Q: The target is arylmalonate decarboxylase from Alphaproteobacteria: MAYTTWRGVVGLVKPTRRPGSLEELIRMLPDGVGLIPSLLNVRAGTLKEFRAAIPVYEEKVREFAADGVDMIICSGTPPFMLLGPKGEAKLVRGWERKYKTTIFSQGMTHVNALKALGIRKFVAASYSALQNRIVIKYMRAAGFQIAAMRPIDVPFDRVGQLTPEEVYAHIKKMFLASRGADGIYIQGGGWRVTPIIELLERDLGVPVVISTTADCWEIQKTLKIRAPLEGYGRLLAELPK

The starting minibinder is: MEVLEERIIKVGSLEWDVTIYRKRNGDKIYYWYSVKPKEEDEELSDDELEKDYIEAKKQAKKIQERHEQ

Where do they meet?

A: The binder's third strand runs along a target loop around Arg150 to Asp153, with binder Trp32 against target Val154, Arg158 and Gln161. The binder's following loop and helix face target helices bearing Leu47, Ala129, Leu130 and Arg133. All structures and binding outcomes here are predicted rather than measured.

Q: Should I prioritize D41N?

A: There is no particular reason to; predicted binding is about unchanged. This loop residue hydrogen-bonds to target Arg133 through its backbone, which Asn also does. The starting design remains the parent, the best so far and the basis for the next candidate.

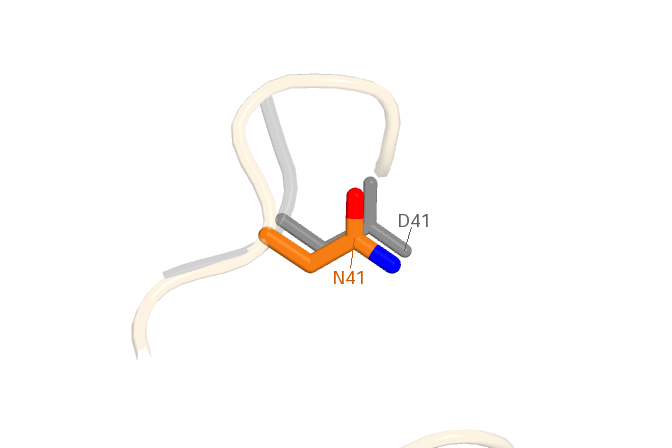
D41N has no target residue near enough to draw; close-ups show old side chains in gray, new ones in orange and target residues in blue. Each close-up shows one of several predicted models, with close polar atoms joined by dashes; the text goes by what most predictions agree on, which may be fewer bonds.

Q: Is the S45W candidate a stronger binder than the parent?

A: No, it is predicted to be weaker. Binder Ser45, in the loop, only grazes target Arg133. Tryptophan may be too bulky here, but its pose is too uncertain to tell.

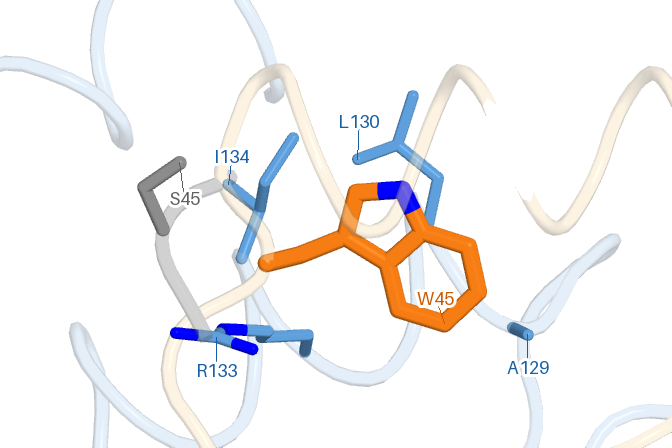
S45W, laid onto the parent's pose, with target Ala129, Leu130, Arg133 and Ile134.

Q: Say Y53L goes into the binder. Gain, loss or no real change?

A: No real change is predicted. In the binder's helix, Tyr53 packs against target Ser128, Ala129 and Asp153, and hydrogen-bonds to Asp153. Leucine keeps only Ala129, and binder Val35 loses its backbone bond to Asp153. New packing between binder Tyr33 and target Pro155 may compensate.

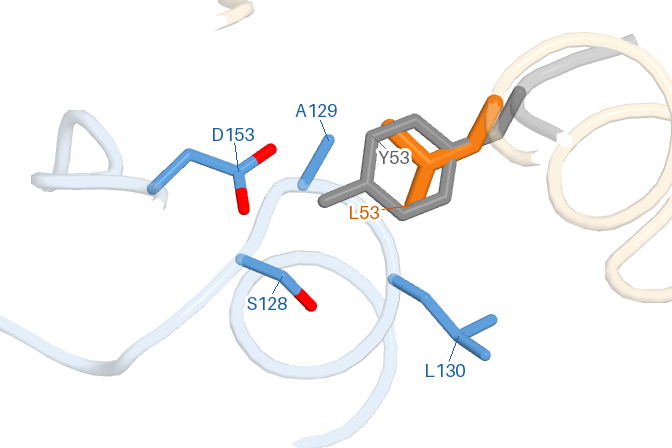
Y53L with target Ser128, Ala129, Leu130 and Asp153.

Q: Would Y53F make a stronger or a weaker candidate?

A: Weaker, the prediction suggests, with no reliable pose. Phenylalanine lacks the hydroxyl that can bond to target Asp153, but so does the tolerated leucine, so that loss alone cannot explain it.

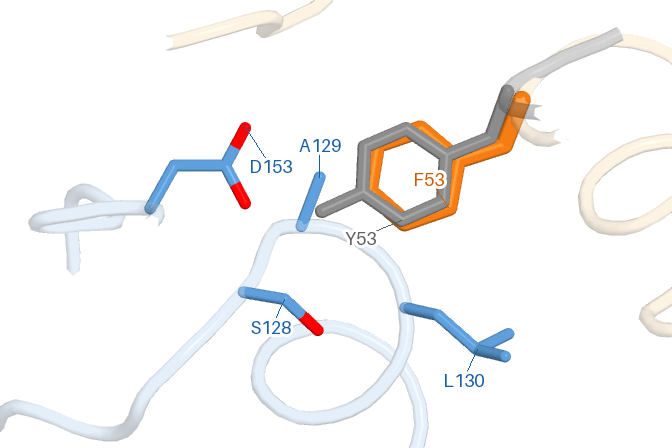
Y53F with target Ser128, Ala129, Leu130 and Asp153.

Q: Imagine the parent with only S45R changed. How would its affinity compare?

A: Predicted affinity is lower, and the pose is uncertain. Arginine could repel target Arg133, but since tryptophan also hurts, a preference for a small residue is the simpler inference.

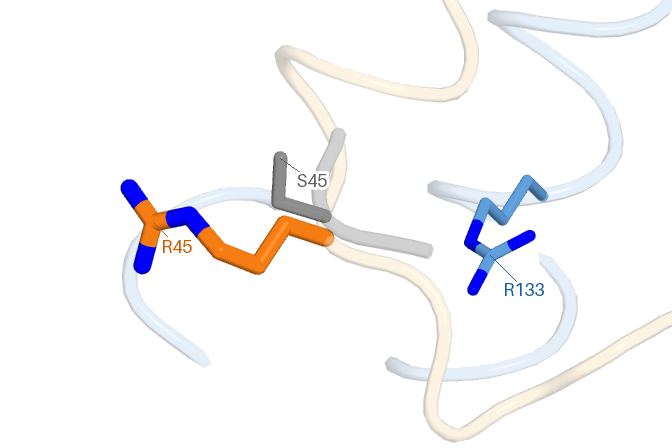
S45R with target Arg133.

Q: Does S34H hurt or help binding?

A: It hurts predicted binding greatly. Binder Ser34, on the third strand, lightly touches target Ile152 and Asp153. Histidine cannot be placed reliably; its ring may crowd the neighboring backbone bond from binder Val35 to Asp153.

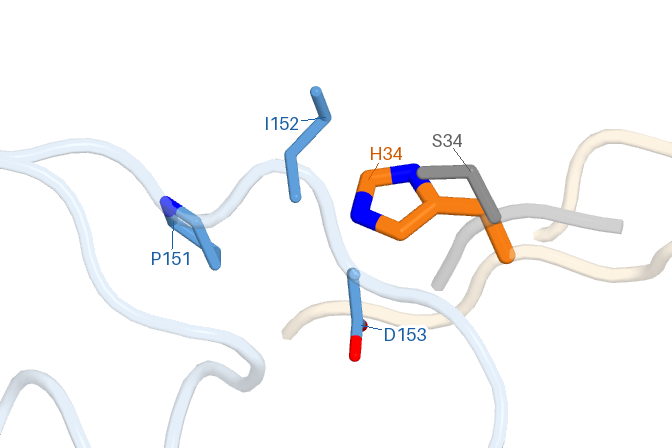
S34H with target Pro151, Ile152 and Asp153.

Q: Does Y30E deserve priority?

A: Yes, predicted binding rises, and this becomes the parent. On the third strand, Tyr30 has no consistent target contact, while Glu30 just brushes target Gln161. Binder Ser34 also gains packing against target Asp153. The negative charge plausibly suits nearby target Arg158, although this model shows no salt bridge between them.

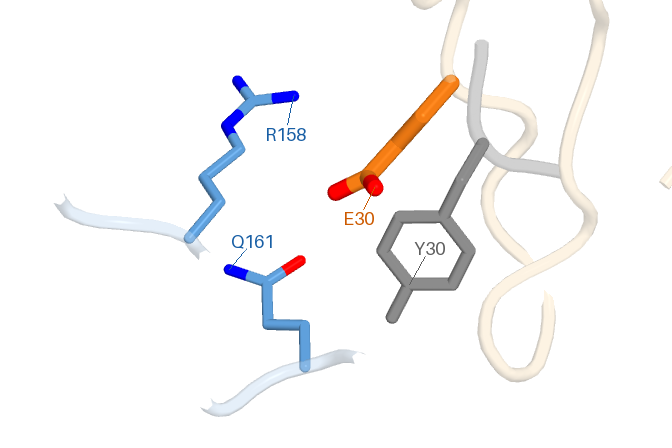
Y30E with target Arg158 and Gln161.

Q: Does the N25L candidate bind more strongly than this parent?

A: Yes, it is modelled as stronger and is carried forward. Asn25, on the second strand, makes no stable target contact, whereas leucine lays its nonpolar side chain against target Gln161. Binder Glu30 now forms a salt bridge with target Arg158, and binder Met1 packs against target Glu166, so the benefit may be partly indirect.

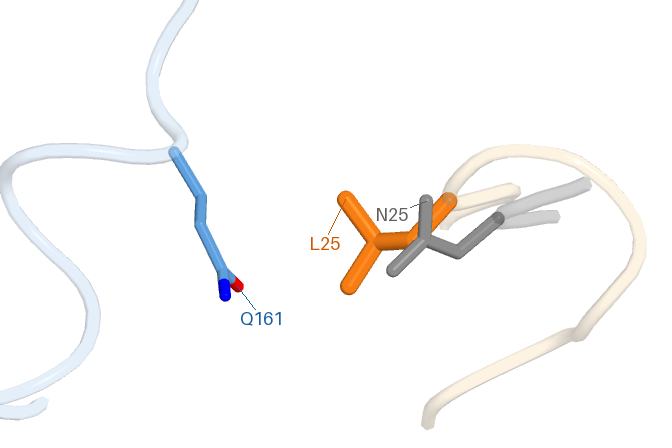
N25L with target Gln161.

Q: Suppose E30R goes in. Gain, loss or little change?

A: A large predicted loss. The salt bridge to target Arg158 disappears, arginine finds no lasting partner, and binder Ser34 loses a hydrogen bond to the backbone of target Asp153. Repulsion between the arginines is a likely contributor.

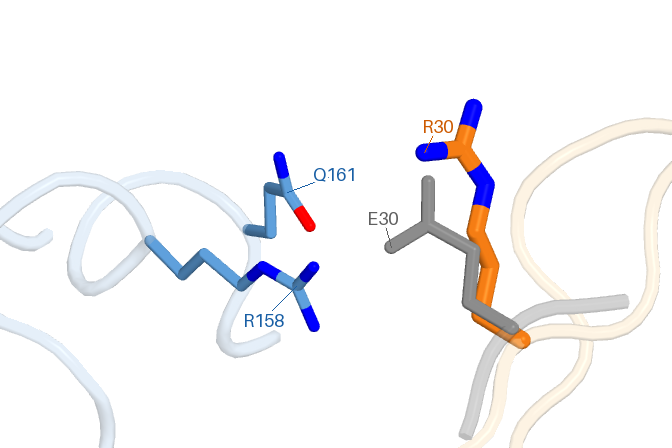
E30R with target Arg158 and Gln161.

Q: Would K36V give a stronger or a weaker binder?

A: Stronger, by prediction, so the mutation joins the parent. Binder Lys36 rests against target Pro151 and hydrogen-bonds to its backbone; valine keeps only the packing. Binder Lys38 gains a backbone bond to target Arg150, and binder Glu40 meets target Ile136, though binder Tyr53 leaves target Ser128. Branched valine favors strands and may steady this one.

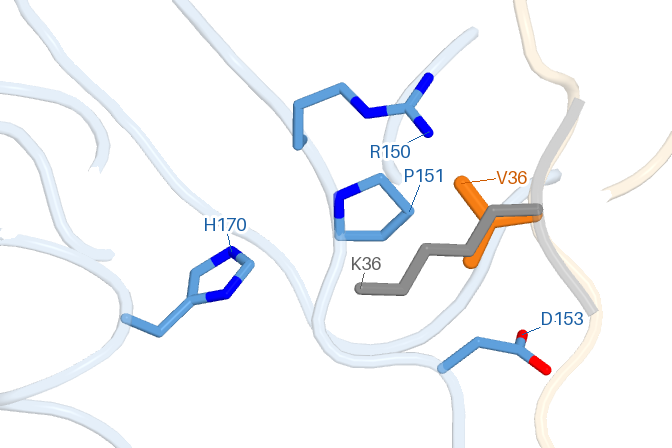
K36V with target Arg150, Pro151, Asp153 and His170.

Q: If E39Y is the only difference from the parent, how does affinity compare?

A: Computed affinity is comparable, so Glu39 stays. This loop glutamate only skims target Arg150, and tyrosine makes no steady contact. Binder Lys38 and Asp41 lose their backbone bonds to the target, perhaps offset by a salt bridge from binder Glu40 to target Arg140.

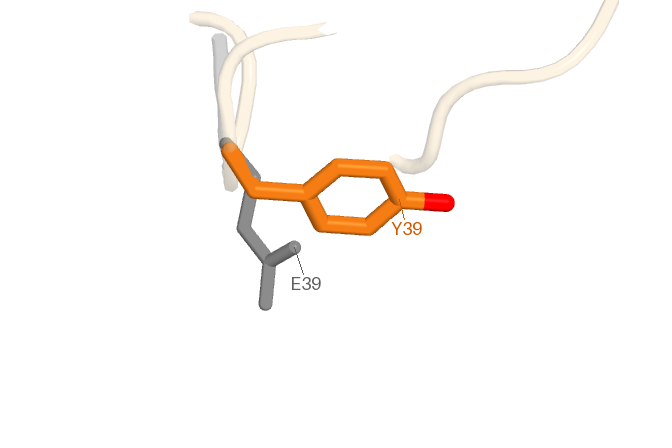
E39Y, with no target residue near enough to draw.

Q: Does E30N help or hurt?

A: It hurts predicted binding. Neutral asparagine gives up the salt bridge to target Arg158 and merely grazes Gln161, while binder Met1 and Ser34 lose hydrogen bonds. Glutamate ranks above both neutral residues, and arginine brings a steeper drop, which suggests that charge matters here.

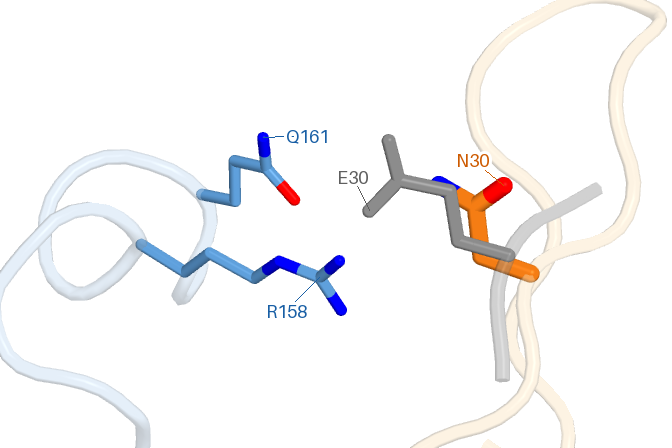
E30N with target Arg158 and Gln161.

Q: Should I prioritize L49F when choosing what to make?

A: Yes, binding is expected to rise, and this candidate becomes the parent. In the binder's helix, Leu49 packs only against target Arg133. Phenylalanine also reaches Ala129 and Leu130, so its broader ring probably buries more nonpolar surface. The gain comes despite binder Lys38 losing its backbone bond to target Arg150.

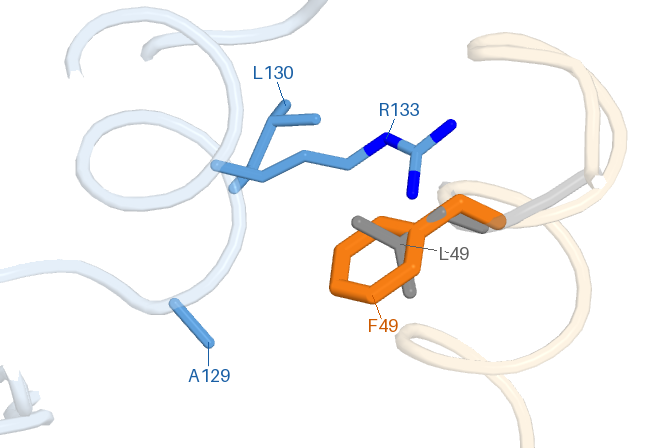
L49F with target Ala129, Leu130 and Arg133.

Q: Is the D46Y candidate stronger than the parent?

A: No, it is predicted to be about equivalent and is not kept. Binder Asp46, in the helix, touches target Leu47 and forms salt bridges with Arg133 and Lys137. Tyrosine packs against these residues plus Leu82 and Ile134, apparently an even trade of charge pairing for surface contact.

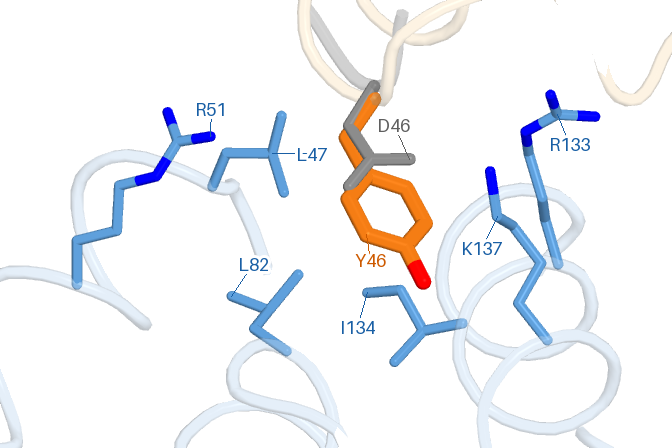
D46Y with target Leu47, Leu82, Arg133, Ile134 and Lys137.

Q: And with D47Q, is there a gain, a loss or no real change?

A: No real change in modelled binding, so Asp47 stays. This helix residue's salt bridge to target Arg51 gives way to glancing contact with target Leu47 and Arg51, while binder Glu50 gains packing against target Thr46. The bridge may be worth little, or the packing may replace it.

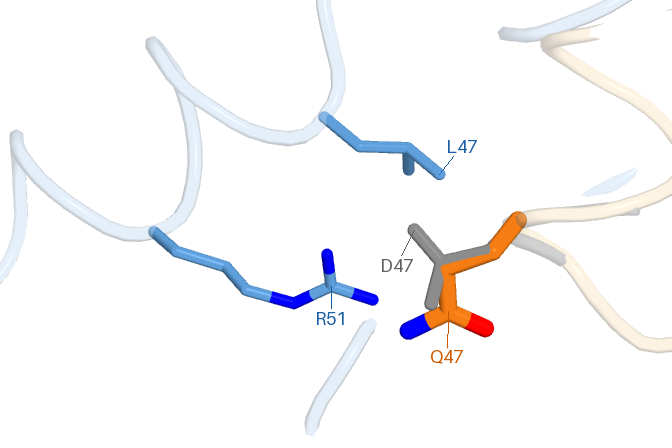
D47Q with target Leu47 and Arg51.

Q: Would L25I be stronger or weaker?

A: Neither, the prediction suggests, and Leu25 stays. Both side chains sit against target Gln161, which binder Lys23 now packs against too. Their similar size and nonpolar character seem to matter more than their branching.

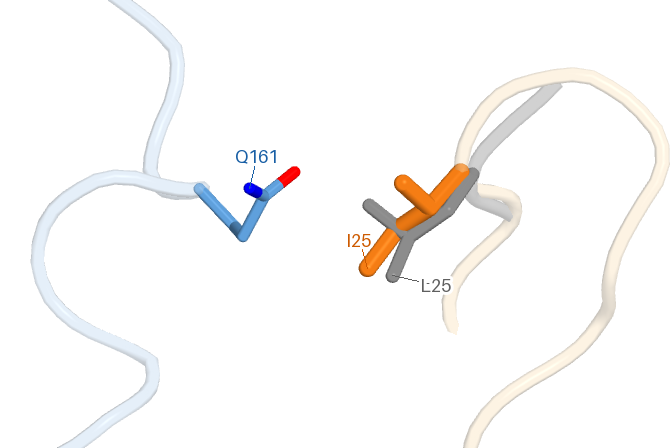
L25I with target Gln161.

Q: Picture the parent with just D41E. How would its affinity compare?

A: It is predicted to be roughly unchanged, so Asp41 stays. The longer glutamate swaps a backbone bond to target Arg133 for a salt bridge with it. Binder Glu30, Lys38 and Glu40 gain contacts while binder Asp46 loses its packing against target Leu47, so added contacts need not improve a design.

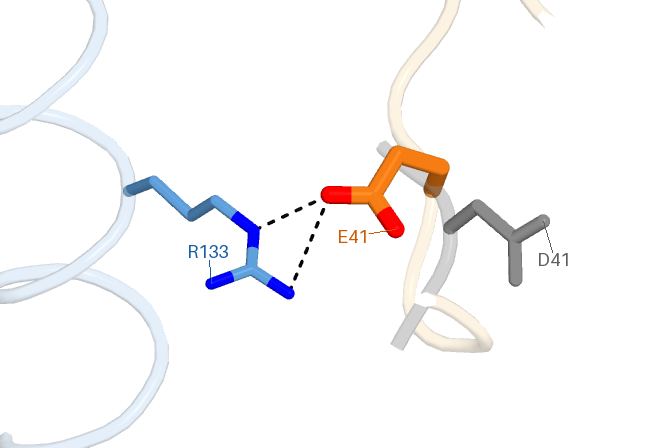
D41E with target Arg133.

Q: Which design ranks best overall?

A: The one carrying Y30E, N25L, K36V and L49F, which has a confidently modelled interface and is predicted to bind far better than the start: MEVLEERIIKVGSLEWDVTIYRKRLGDKIEYWYSVVPKEEDEELSDDEFEKDYIEAKKQAKKIQERHEQ

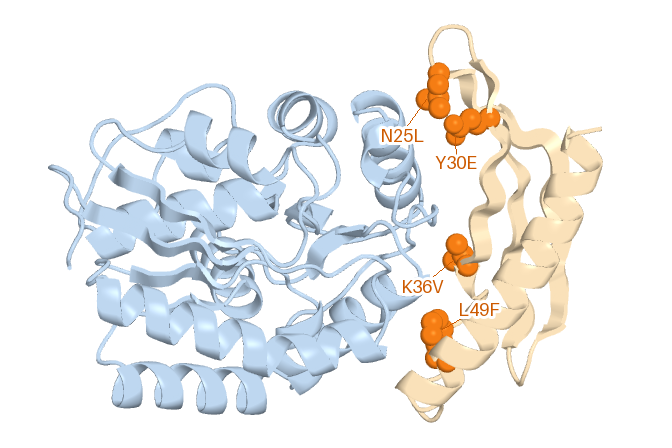
The final complex, with the target in pale blue, the binder in pale orange and the side chains changed from the start as orange spheres.

Q: What does this target want from a binder?

A: The predictions favor a strand hydrogen-bonded along target Arg150 to Asp153, with small Ser34 and with Val36 against target Pro151. They favor an acid at binder position 30 facing target Arg158, leucine or isoleucine at 25 against target Gln161, and phenylalanine at 49 over target Ala129, Leu130 and Arg133.

Binder Trp32 and Glu50 supply further packing, and binder Lys23 pairs with target Glu166, though no mutation tests them. Acids in the binder's loop and helix meet target Arg51, Arg133, Lys137 and Arg140, yet the charges at binder 41, 46 and 47 each appear replaceable.

The predictions disfavor histidine at 34, bulky residues at 45, and a neutral or especially a positive residue at 30. At 53 they accept tyrosine or leucine but disfavor phenylalanine.